Researcher: The target is RecX, a regulatory protein from Enterococcus, possibly just one domain of it. The binder is a nanobody, and its site covers parts of the target's helices and nearby loops.

Target sequence: MKVIKVSKHKKDSYQVEFDNDVSLLVSEDLLVEFRLIKDNELSSDEWDKLVYKASYDRGLQLALNYISYQLRTVQEVDRFLKEKEFTSENRKKIIERLAELQVIDDTFYAQSYVRTQLALSDKGPKQIQQKLKQKGIKETIIQDALQLFDEQSEVDLALRTAMKLNQRIHHKSHRERLQKIRLGLLQKGYQSQVIEQVMGQIEIEEDEQEENLALEKAGWLLWRKNQRLSLVKRRQKVKQGLYAKGFAIEQIQEFIDRECIDESE

Starting nanobody: QVQLQESGGGLVQPGGSLRLSCAASGTLSDMILLGWYRQAPGKERELVASILGARFTRYAESVEGRFTISRDNVKNTLYLQMNSLKPEDTAMYYCRDALRDSWGQGTQVTVSS

The two are predicted to dock like this:
């Protein structure tokens, strides 16, 4: 292959055009190493080495730019390079160089992720573990990072999360409200021991007016839904449905006696 | 190639501040990955702070919140602002253009009463 033209690009790089209609973007080091000047000729072996090294250089630059926007895991960088069609050998060498340069580090990533979640999110340790595993981080690194998540920090975060969950629960009995909070904490990835401790510490006052409004709303819906039943069966359906929703039997019976009557009145 | 020269080191009391400078013979904006490293007596050289591109900074855990890396491409200078200095920060400090593996000669920082 013969060099036809060499022009400076930017940031210590050069565009080199060859007589086979191929154009390569190369570093100054490769320009010097392969003596890429106009009319100089490369053997097949020299051409193959140049193309390989230029590919490595290009992949490294693309990876550095990709990392410059945010922290990345080893897996994320490997997938990025694979999507750009770099060979497995080049990707391995590029990743080794990036680790040497300390711009990728799965331990650092995991620790930073856990610290951020502790400060800004409502995720428990199990959700954090699953997310880090999805990002390709080794289990030993994940477990070491989760040590930042001590029992008191988990309790504090779970308590804050429980209060947020409570704010979003409407038109439920007090008993069902507490059960929904427990379930929400479980889904967020908190440990059962922490959930039990938080449910014992959380002070959610029973609001008699809110409890009665929730019972009346559910009761009226059950009453209307079952209007084809006899009065006796209709009342029984309302009683069963309100009991399943966690309302107290005494309150249910008062609602039925007051509101679940013959519509002739 | 690129030559790097550190300055701004010296003797400072615990809790004090220093600002290190690194002057480059080439164009600093062409150096995509710059860093400050330090080596204490009897220890290996360690990364203190790095800056990738214009804004992506990374710090060693031991200096997080106390040190700030920055670059001024107009003055062609890399900086390390060191606040709340501790005796364990005593070391020779080096700047580096990481891709070219170019090191300065270093500047001594000593934190002692």
């Amino acid at each position: 292959m013969k060099v036809i033209k060499v022009s400076k690009h930017k940031k210590d790089s050069y565009q080199v055009e060859f007589d086979n209609d191929v154009s390569l973007l190369v570093s100054e080091d490769l320009l010097v190493e392969f003596r890429l000047i106009k009319d100089n000729e490369l053997s097949s072996d020299e051409w193959d080495k140049l193309v390989y090294k230029a590919s490595y250089d290009r992949g490294l630059q693309l990876a550095l730019n990709y990392i410059s926007y945010q922290l990345r895991t080893v897996q994320e960088v490997d997938r990025f390079l694979k999507e750009k069609e770099f060979t497995s050998e080049n990707r391995k060498k590029i990743i080794e160089r990036l680790a040497e340069l300390q711009v990728i580090d799965d331990t650092f990533y995991a620790q930073s992720y856990v610290r951020t979640q502790l400060a800004l999110s409502d995720k428990g340790p199990k959700q954090i573990q699953q997310k880090l595993k999805q990002k390709g981080i080794k289990e030993t690194i994940i477990q070491d990072a989760l040590q930042l998540f001590d029992e008191q920090s988990e309790v504090d975060l779970a308590l804050r999360t429980a209060m947020k969950l409570n704010q979003r629960i409407h038109h439920k009995s007090h008993r069902e409200r507490l059960q929904k909070i427990r379930l929400g904490l479980l889904q967020k990835g908190y440990q059962s021991q922490v959930i039990e401790q938080v449910m014992g510490q959380i002070e959610i006052e029973e609001d008699e007016q809110e409890e009665n409004l929730a019972l009346e709303k559910a009761g009226w819906l059950l009453w209307r839904k079952n209007q084809r039943l006899s009065l006796v069966k209709r009342r029984q359906k309302v009683k069963q449905g309100l009991y399943a929703k966690g309302f107290a039997i005494e309150q249910i019976q008062e609602f039925i006696d007051r509101e679940c009557i013959d519509e002739s009145e | 190639q690129v030559q790097l020269q550190e300055s701004g080191g010296g003797l400072v009391q615990p809790g004090g501040s220093l600002r290190l400078s690194c002057a480059a013979s080439g164009t600093l904006s062409d150096m995509i990955l710059l860093g400050w490293y330090r080596q204490a007596p009897g220890k290996e050289r360690e990364l203190v702070a790095s800056i990738l591109g214009a804004r992506f900074t990374r710090y060693a855990e031991s200096v997080e919140g106390r040190f700030t890396i920055s670059r001024d491409n107009v003055k062609n200078t890399l900086y390390l602002q060191m606040n709340s200095l501790k005796p364990e920060d005593t070391a020779m400090y080096y700047c580096r253009d990481a891709l070219r593996d170019s090191w300065g000669q270093g500047t001594q920082v000593t934190v002692s009463s």

How do they fit together?

Modeller: All structures and binding effects here are computed predictions and may be mistaken. Numbering runs sequentially along each chain, with no antibody scheme, and substitutions are always in the binder.

In CDR1, Asp30 touches target Lys11, Ile32 meets target Leu64, and Leu33 lies against target Leu101 and Val103. In CDR2, Leu52 covers target Leu64, Ile67 and Ser68, while Phe56 rests on target Ser68, Gln70 and Leu71. Arg58 hydrogen-bonds to the target's Gln102 backbone and leans on its Phe108. In CDR3, Ala98 makes a backbone hydrogen bond to target Arg97, Leu99 touches target Leu60 and Leu64, and Arg100 forms a salt bridge with target Asp12.

Researcher: With that design as the parent, what do p.Asp30Gly, p.Arg58Gly and p.Tyr59Ile do?

Modeller: The design is predicted to bind far more weakly. It has no reliable pose, so any explanation is inference. Glycine removes the side chains that reach target Lys11, Gln102 and Phe108, and loosens the loops. Tyr59 has no lasting target contact to lose.

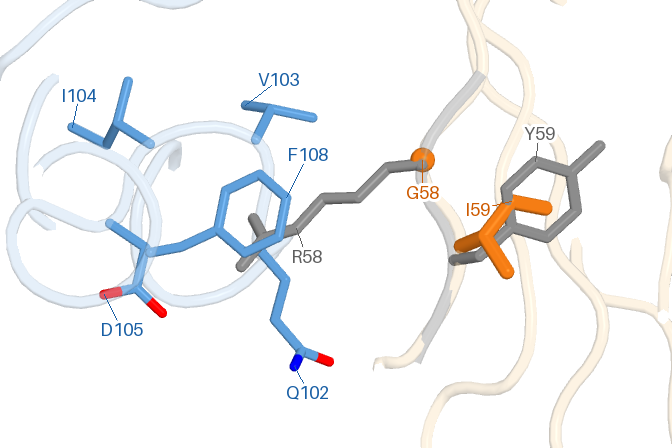
Substitutions p.Arg58Gly and p.Tyr59Ile overlaid on the parent's pose near target Gln102 and Phe108, with old side chains gray, new ones orange and target residues blue. The close-ups each come from a single predicted structure, whose polar contacts are dashed; some don't hold up in repeat predictions, and the text doesn't count them.

Researcher: What about p.Ala98Thr, p.Leu99Tyr and p.Arg100Phe in CDR3?

Modeller: Much weaker binding is predicted, and the placement is uncertain. Phenylalanine cannot keep the salt bridge to target Asp12, and tyrosine may be too bulky beside target Leu60 and Leu64.

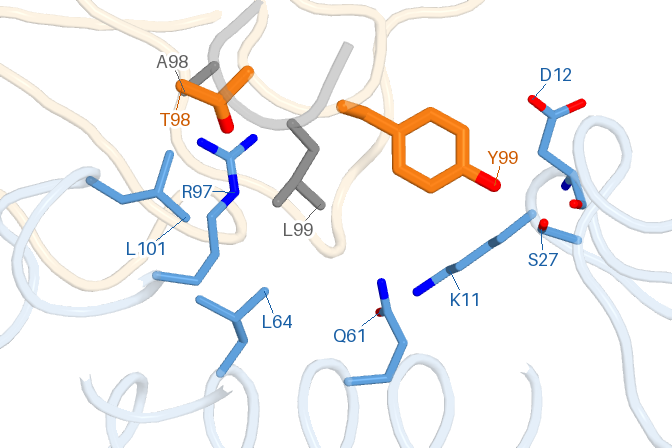
Substitutions p.Leu99Tyr and p.Ala98Thr overlaid on the parent's pose near target Leu64, Arg97 and Leu101.

Researcher: And p.Asp30Gly with p.Phe56Trp and p.Arg58Asp?

Modeller: This is also predicted to bind far more weakly, with no dependable pose. Aspartate cannot replace arginine's hydrogen bond to the target's Gln102 backbone, and it brings negative charge near target Asp105. The larger ring at 56 and the lost side chain at 30 could contribute.

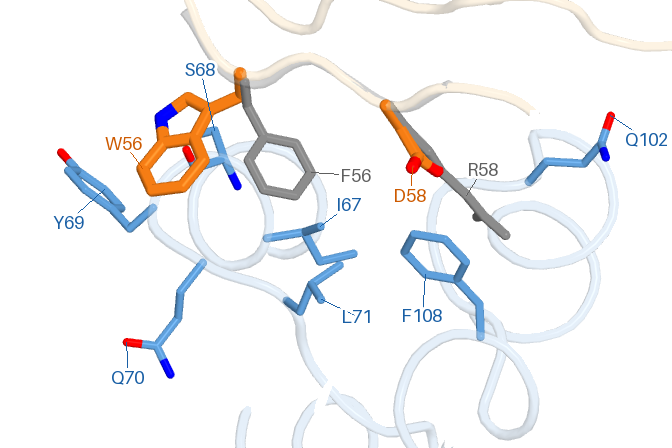
Substitutions p.Phe56Trp and p.Arg58Asp overlaid on the parent's pose near target Leu71, Gln102 and Phe108.

Researcher: How do p.Ile32Phe, p.Leu33Arg and p.Arg100Leu fare?

Modeller: The nanobody is predicted to bind much more weakly and finds no clear position. Arginine puts a charge where Leu33 meets the nonpolar target Leu101 and Val103, which is probably costly. Phenylalanine may crowd target Leu64, and leucine cannot pair with target Asp12.

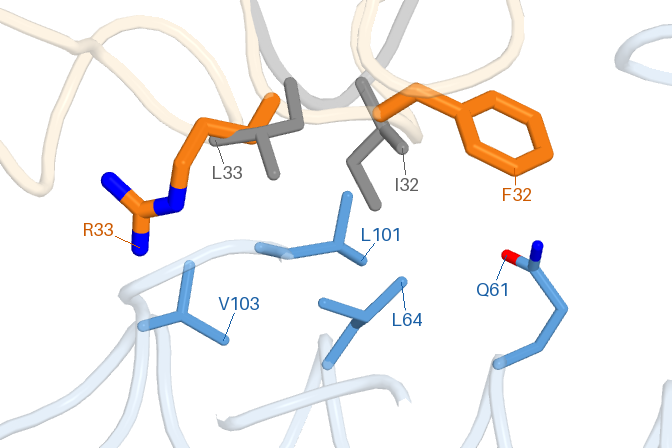
Substitutions p.Ile32Phe and p.Leu33Arg overlaid on the parent's pose near target Leu64, Leu101 and Val103.

Researcher: What happens with p.Phe56Leu, p.Tyr59Phe and p.Leu99His?

Modeller: That design is predicted to bind more weakly. The pose is too uncertain to give new contacts, but histidine is a more polar partner for target Leu60 and Leu64, and leucine alters the fit against target Leu71.

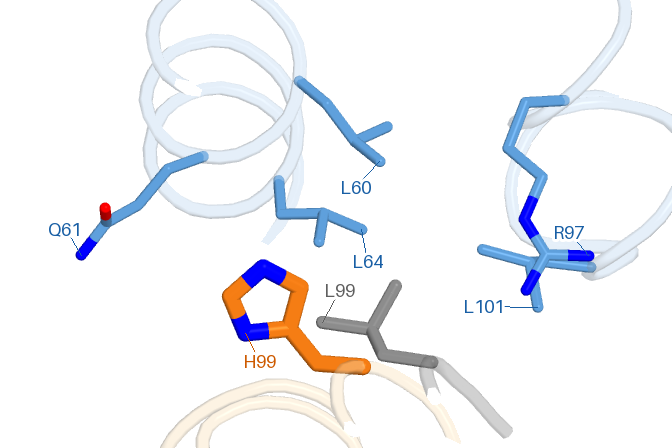
Substitution p.Leu99His near target Leu60 and Leu64.

Researcher: And p.Leu33Glu, p.Phe56His and p.Ala98Val?

Modeller: Predicted binding is far weaker, again without a settled pose. Like arginine, glutamate at 33 would bury a charge against target Leu101 and Val103. That suggests this spot prefers a nonpolar partner, although neither substitution appears alone.

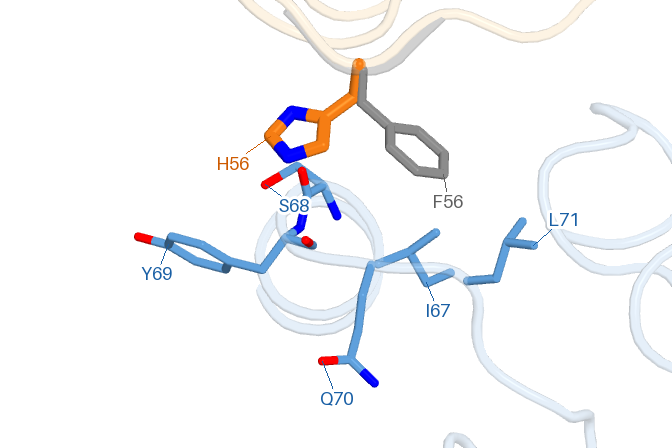
Substitution p.Phe56His overlaid on the parent's pose near target Ser68, Gln70 and Leu71.

Researcher: What comes of p.Asp30Glu, p.Phe56Tyr and p.Arg58Ile?

Modeller: Together they are predicted to make it bind far more weakly, with no trustworthy placement. The first two are conservative, so suspicion falls on isoleucine, whose side chain cannot hydrogen-bond to the target's Gln102 backbone.

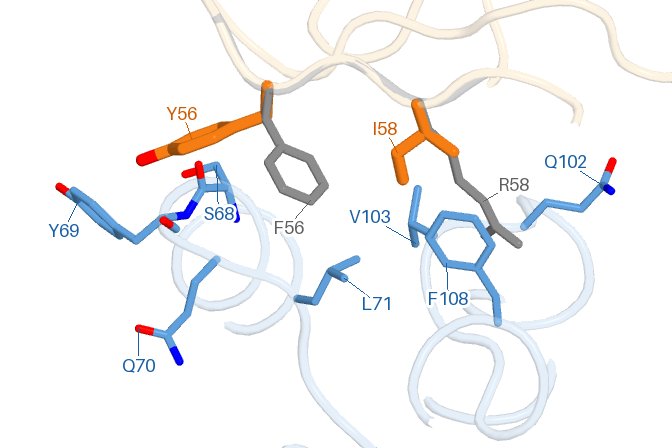
Substitutions p.Arg58Ile and p.Phe56Tyr overlaid on the parent's pose near target Gln70, Gln102 and Phe108.

Researcher: What about p.Ile32Met, p.Ala98Arg and p.Arg100Lys?

Modeller: This design is predicted to bind more tightly and becomes the parent. The pose shifts. In place of Ala98's bond to target Arg97, Arg98 lies against target Leu101 and hydrogen-bonds to its backbone, a good use of a long side chain with a donor tip. Lys100 pairs with target Asp29, whereas Arg100 pairs with target Asp12.

Met32 and Leu99 lose hold of target Leu64, but Met31 gains target Leu64 and Asn65, and Phe56 gains target Ile67. With so much moving, no single substitution can take the credit.

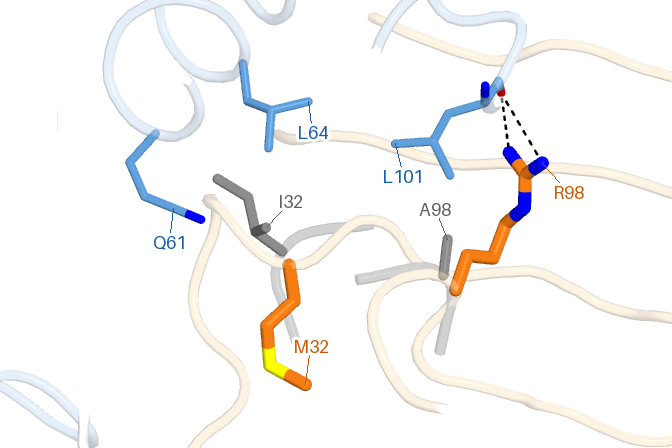
Substitutions p.Ala98Arg and p.Ile32Met near target Gln61, Leu64 and Leu101.

Researcher: On that parent, what do p.Met31Asp, p.Arg55Met and p.Arg58Lys do?

Modeller: The result is predicted to bind more weakly. Asp31 gives up methionine's contact with target Leu64 and hydrogen-bonds to target Gln61. Position 55 touches target Tyr69 either way. Lys58 merely rests on target Gln102, losing arginine's backbone hydrogen bond, its Phe108 contact and the salt bridge it makes with target Asp105 in this parent. Lysine keeps the charge but apparently cannot replace arginine's broad, flat tip.

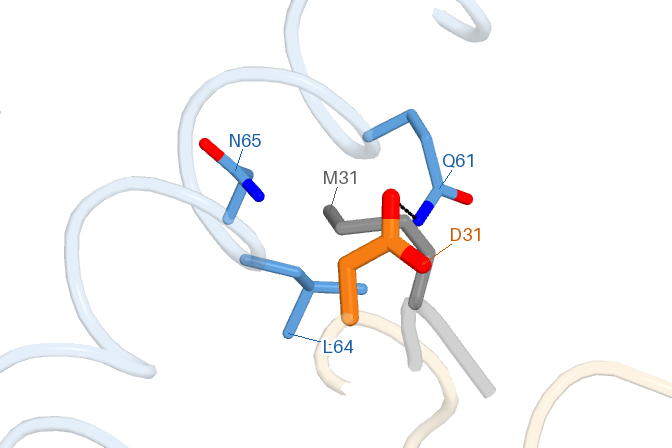
Substitution p.Met31Asp near target Gln61, Leu64 and Asn65.

Researcher: And p.Ser29Ala, p.Met31Ile and p.Phe56Gln?

Modeller: Tighter binding is predicted, so this becomes the parent. Position 29 has no stable contact before or after, and Ile31 drops methionine's contacts with target Gln61, Leu64 and Asn65. Gln56 trades phenylalanine's nonpolar partners, target Ile67, Leu71 and Val103, for target Ser68 and Gln70, while Leu52 picks up target Val103. Glutamine may suit that polar edge, but the contacts do not fully explain the gain.

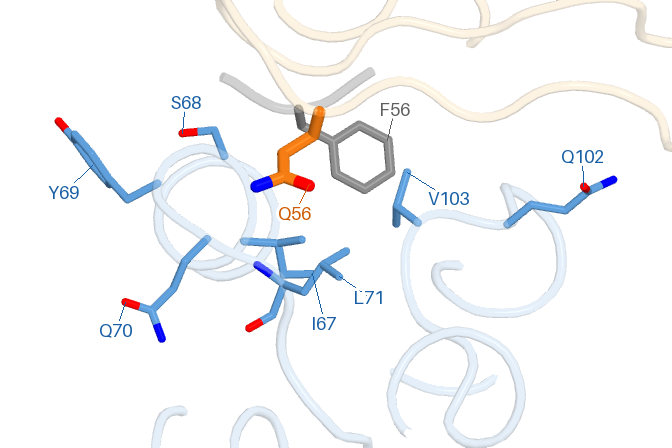
Substitution p.Phe56Gln near target Ser68, Gln70 and Leu71.

Researcher: From there, what about p.Leu33Trp, p.Arg58Tyr and p.Arg98Leu?

Modeller: The design is predicted to bind far more weakly and has no convincing pose. It loses both arginines that bond to the target backbone, at Leu101 and Gln102. Tryptophan is nonpolar but may be too large for Leu33's place against target Leu101 and Val103.

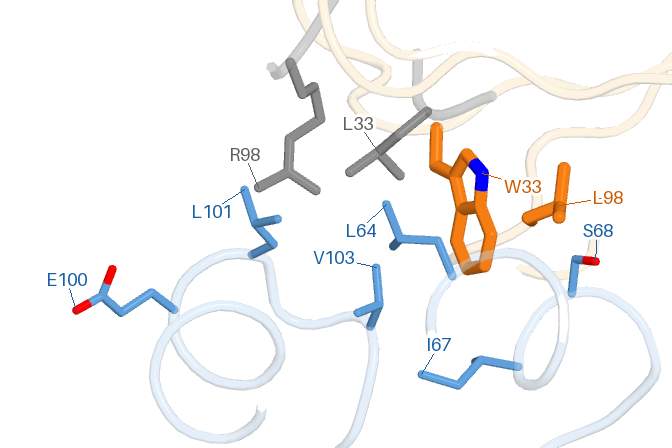
Substitutions p.Leu33Trp and p.Arg98Leu near target Leu101 and Val103.

Researcher: How do p.Leu52Tyr, p.Gly53Asn and p.Leu99Asn do?

Modeller: It is predicted to bind much more weakly, with its position unresolved. Leu52 nestles among target Leu64, Ile67, Ser68 and Val103, and Gly53 just grazes target Ser68, so larger residues may not fit. Asn99 also replaces a nonpolar contact on target Leu101 with a polar group.

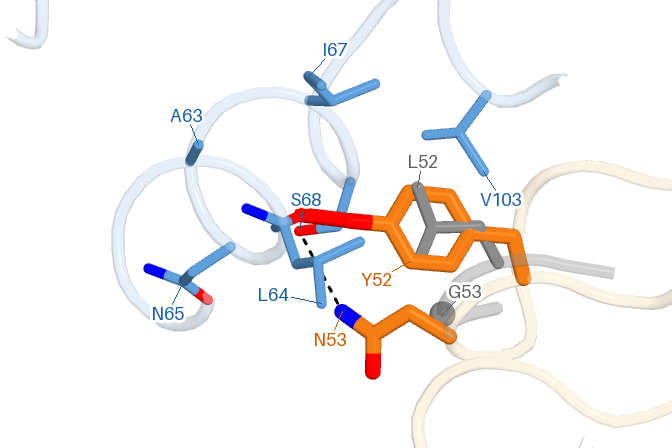
Substitutions p.Leu52Tyr and p.Gly53Asn near target Leu64, Ile67 and Ser68.

Researcher: What if three starting residues return, through p.Met32Ile, p.Gln56Phe and p.Arg98Ala?

Modeller: Far weaker binding is predicted. Position 32 moves from target Asn65 to Leu64, and Phe56 keeps target Ser68 while exchanging Gln70 for Ile67 and Leu71. Ala98 only brushes target Arg97 and Leu101, without arginine's hydrogen bond. The added nonpolar contacts apparently do not compensate, which is consistent with Arg98 mattering but does not isolate it.

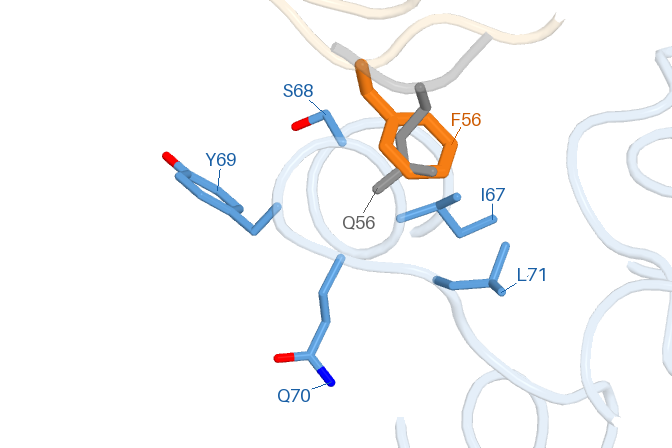
Substitution p.Gln56Phe near target Ile67, Ser68 and Leu71.

Researcher: And p.Asp30Gly, p.Gln56Asn and p.Leu99Arg?

Modeller: That combination is predicted to bind more weakly. Gly30 loses the parent's salt bridge to target Lys11. The shorter Asn56 keeps target Ser68 and bonds to the target's Ile67 backbone, but lets go of Gln70. Arg99 leaves target Leu101 to touch Leu64 and hydrogen-bond to Gln61. The new bonds seem not to repay the losses.

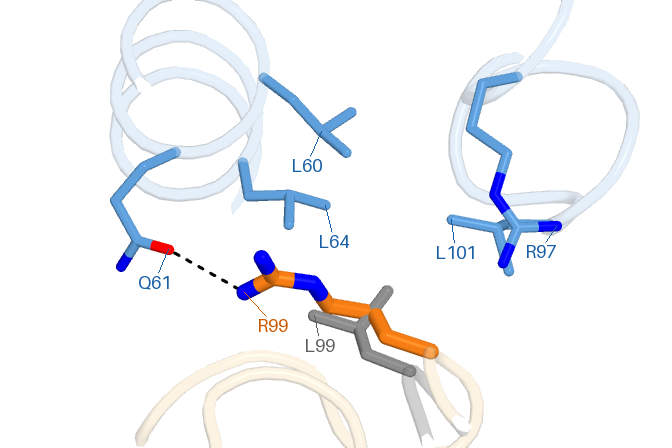
Substitution p.Leu99Arg near target Gln61, Leu64 and Leu101.

Researcher: What follows from p.Leu52Gln, p.Arg58Lys and p.Arg98Gln?

Modeller: The nanobody is predicted to bind far more weakly, with no well-defined pose. Gln52 puts an amide into a largely nonpolar patch, and the shorter replacements for both arginines may miss the target backbone at Leu101 and Gln102.

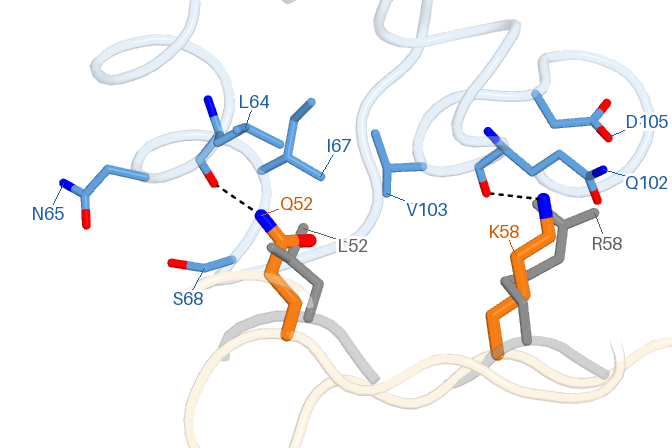
Substitutions p.Leu52Gln and p.Arg58Lys near target Leu64, Gln102 and Asp105.

Researcher: What about p.Leu33Thr, p.Leu52Met and p.Leu99Val?

Modeller: Predicted binding is much weaker and the placement unreliable. Threonine and valine are shorter than leucine and may fall short of target Leu101, while methionine is more flexible. Shape seems to matter here alongside hydrophobicity.

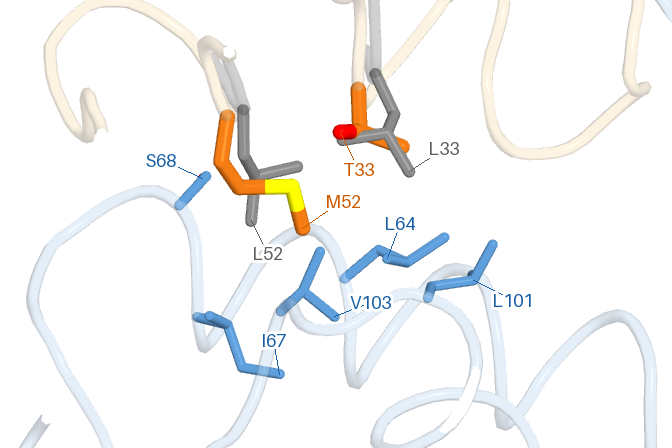
Substitutions p.Leu52Met and p.Leu33Thr near target Leu64, Leu101 and Val103.

Researcher: And p.Leu52Tyr, p.Gly53Pro and p.Arg58Thr?

Modeller: This design is predicted to bind far more weakly and lacks a credible pose. Tyrosine may crowd target Leu64 and Ile67, proline restricts the CDR2 backbone, and threonine is probably too short to reach target Gln102 and Asp105.

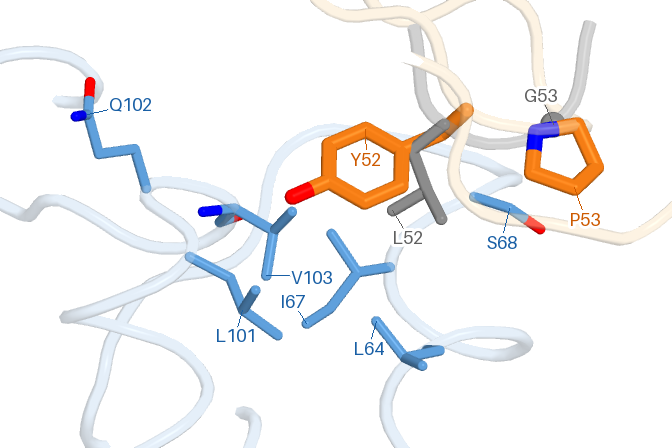
Substitutions p.Leu52Tyr and p.Gly53Pro overlaid on the parent's pose near target Leu64, Ile67 and Ser68.

Researcher: Which design is best overall?

Modeller: The one carrying p.Ser29Ala, p.Met31Ile, p.Ile32Met, p.Phe56Gln, p.Ala98Arg and p.Arg100Lys. It is predicted to bind far more tightly than the start, with moderate confidence in its interface.

Its sequence: QVQLQESGGGLVQPGGSLRLSCAASGTLADIMLLGWYRQAPGKERELVASILGARQTRYAESVEGRFTISRDNVKNTLYLQMNSLKPEDTAMYYCRDRLKDSWGQGTQVTVSS

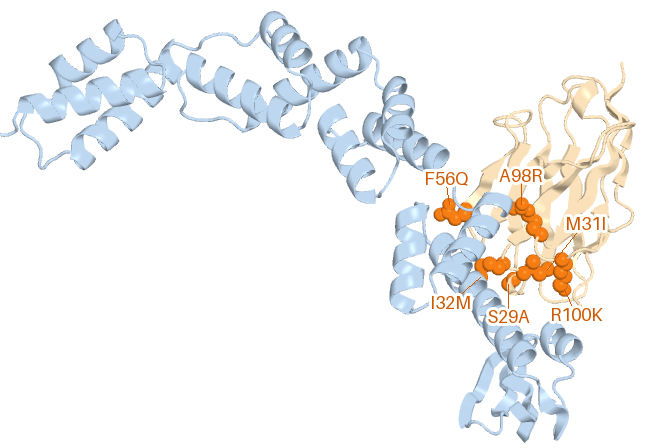
The whole final complex, with the target pale blue, the binder pale orange and side chains that differ from the start as orange spheres.

Researcher: So what does this target want from a binder?

Modeller: The predictions favor leucines at binder positions 33, 52 and 99, covering the nonpolar patch of target Leu64, Ile67, Leu101 and Val103. They favor arginines at 58 and 98, bonding to the target backbone at Gln102 and Leu101, with Arg58 also reaching target Asp105 and Phe108. Around the edge, they favor Asp30 opposite target Lys11, Met32 against target Asn65, and Gln56 beside target Ser68 and Gln70.

They disfavor charged, polar or bulky replacements for those leucines, losing either arginine, even to lysine at 58, and replacing Gly53. Because the substitutions always come in groups, each preference is an inference about its position.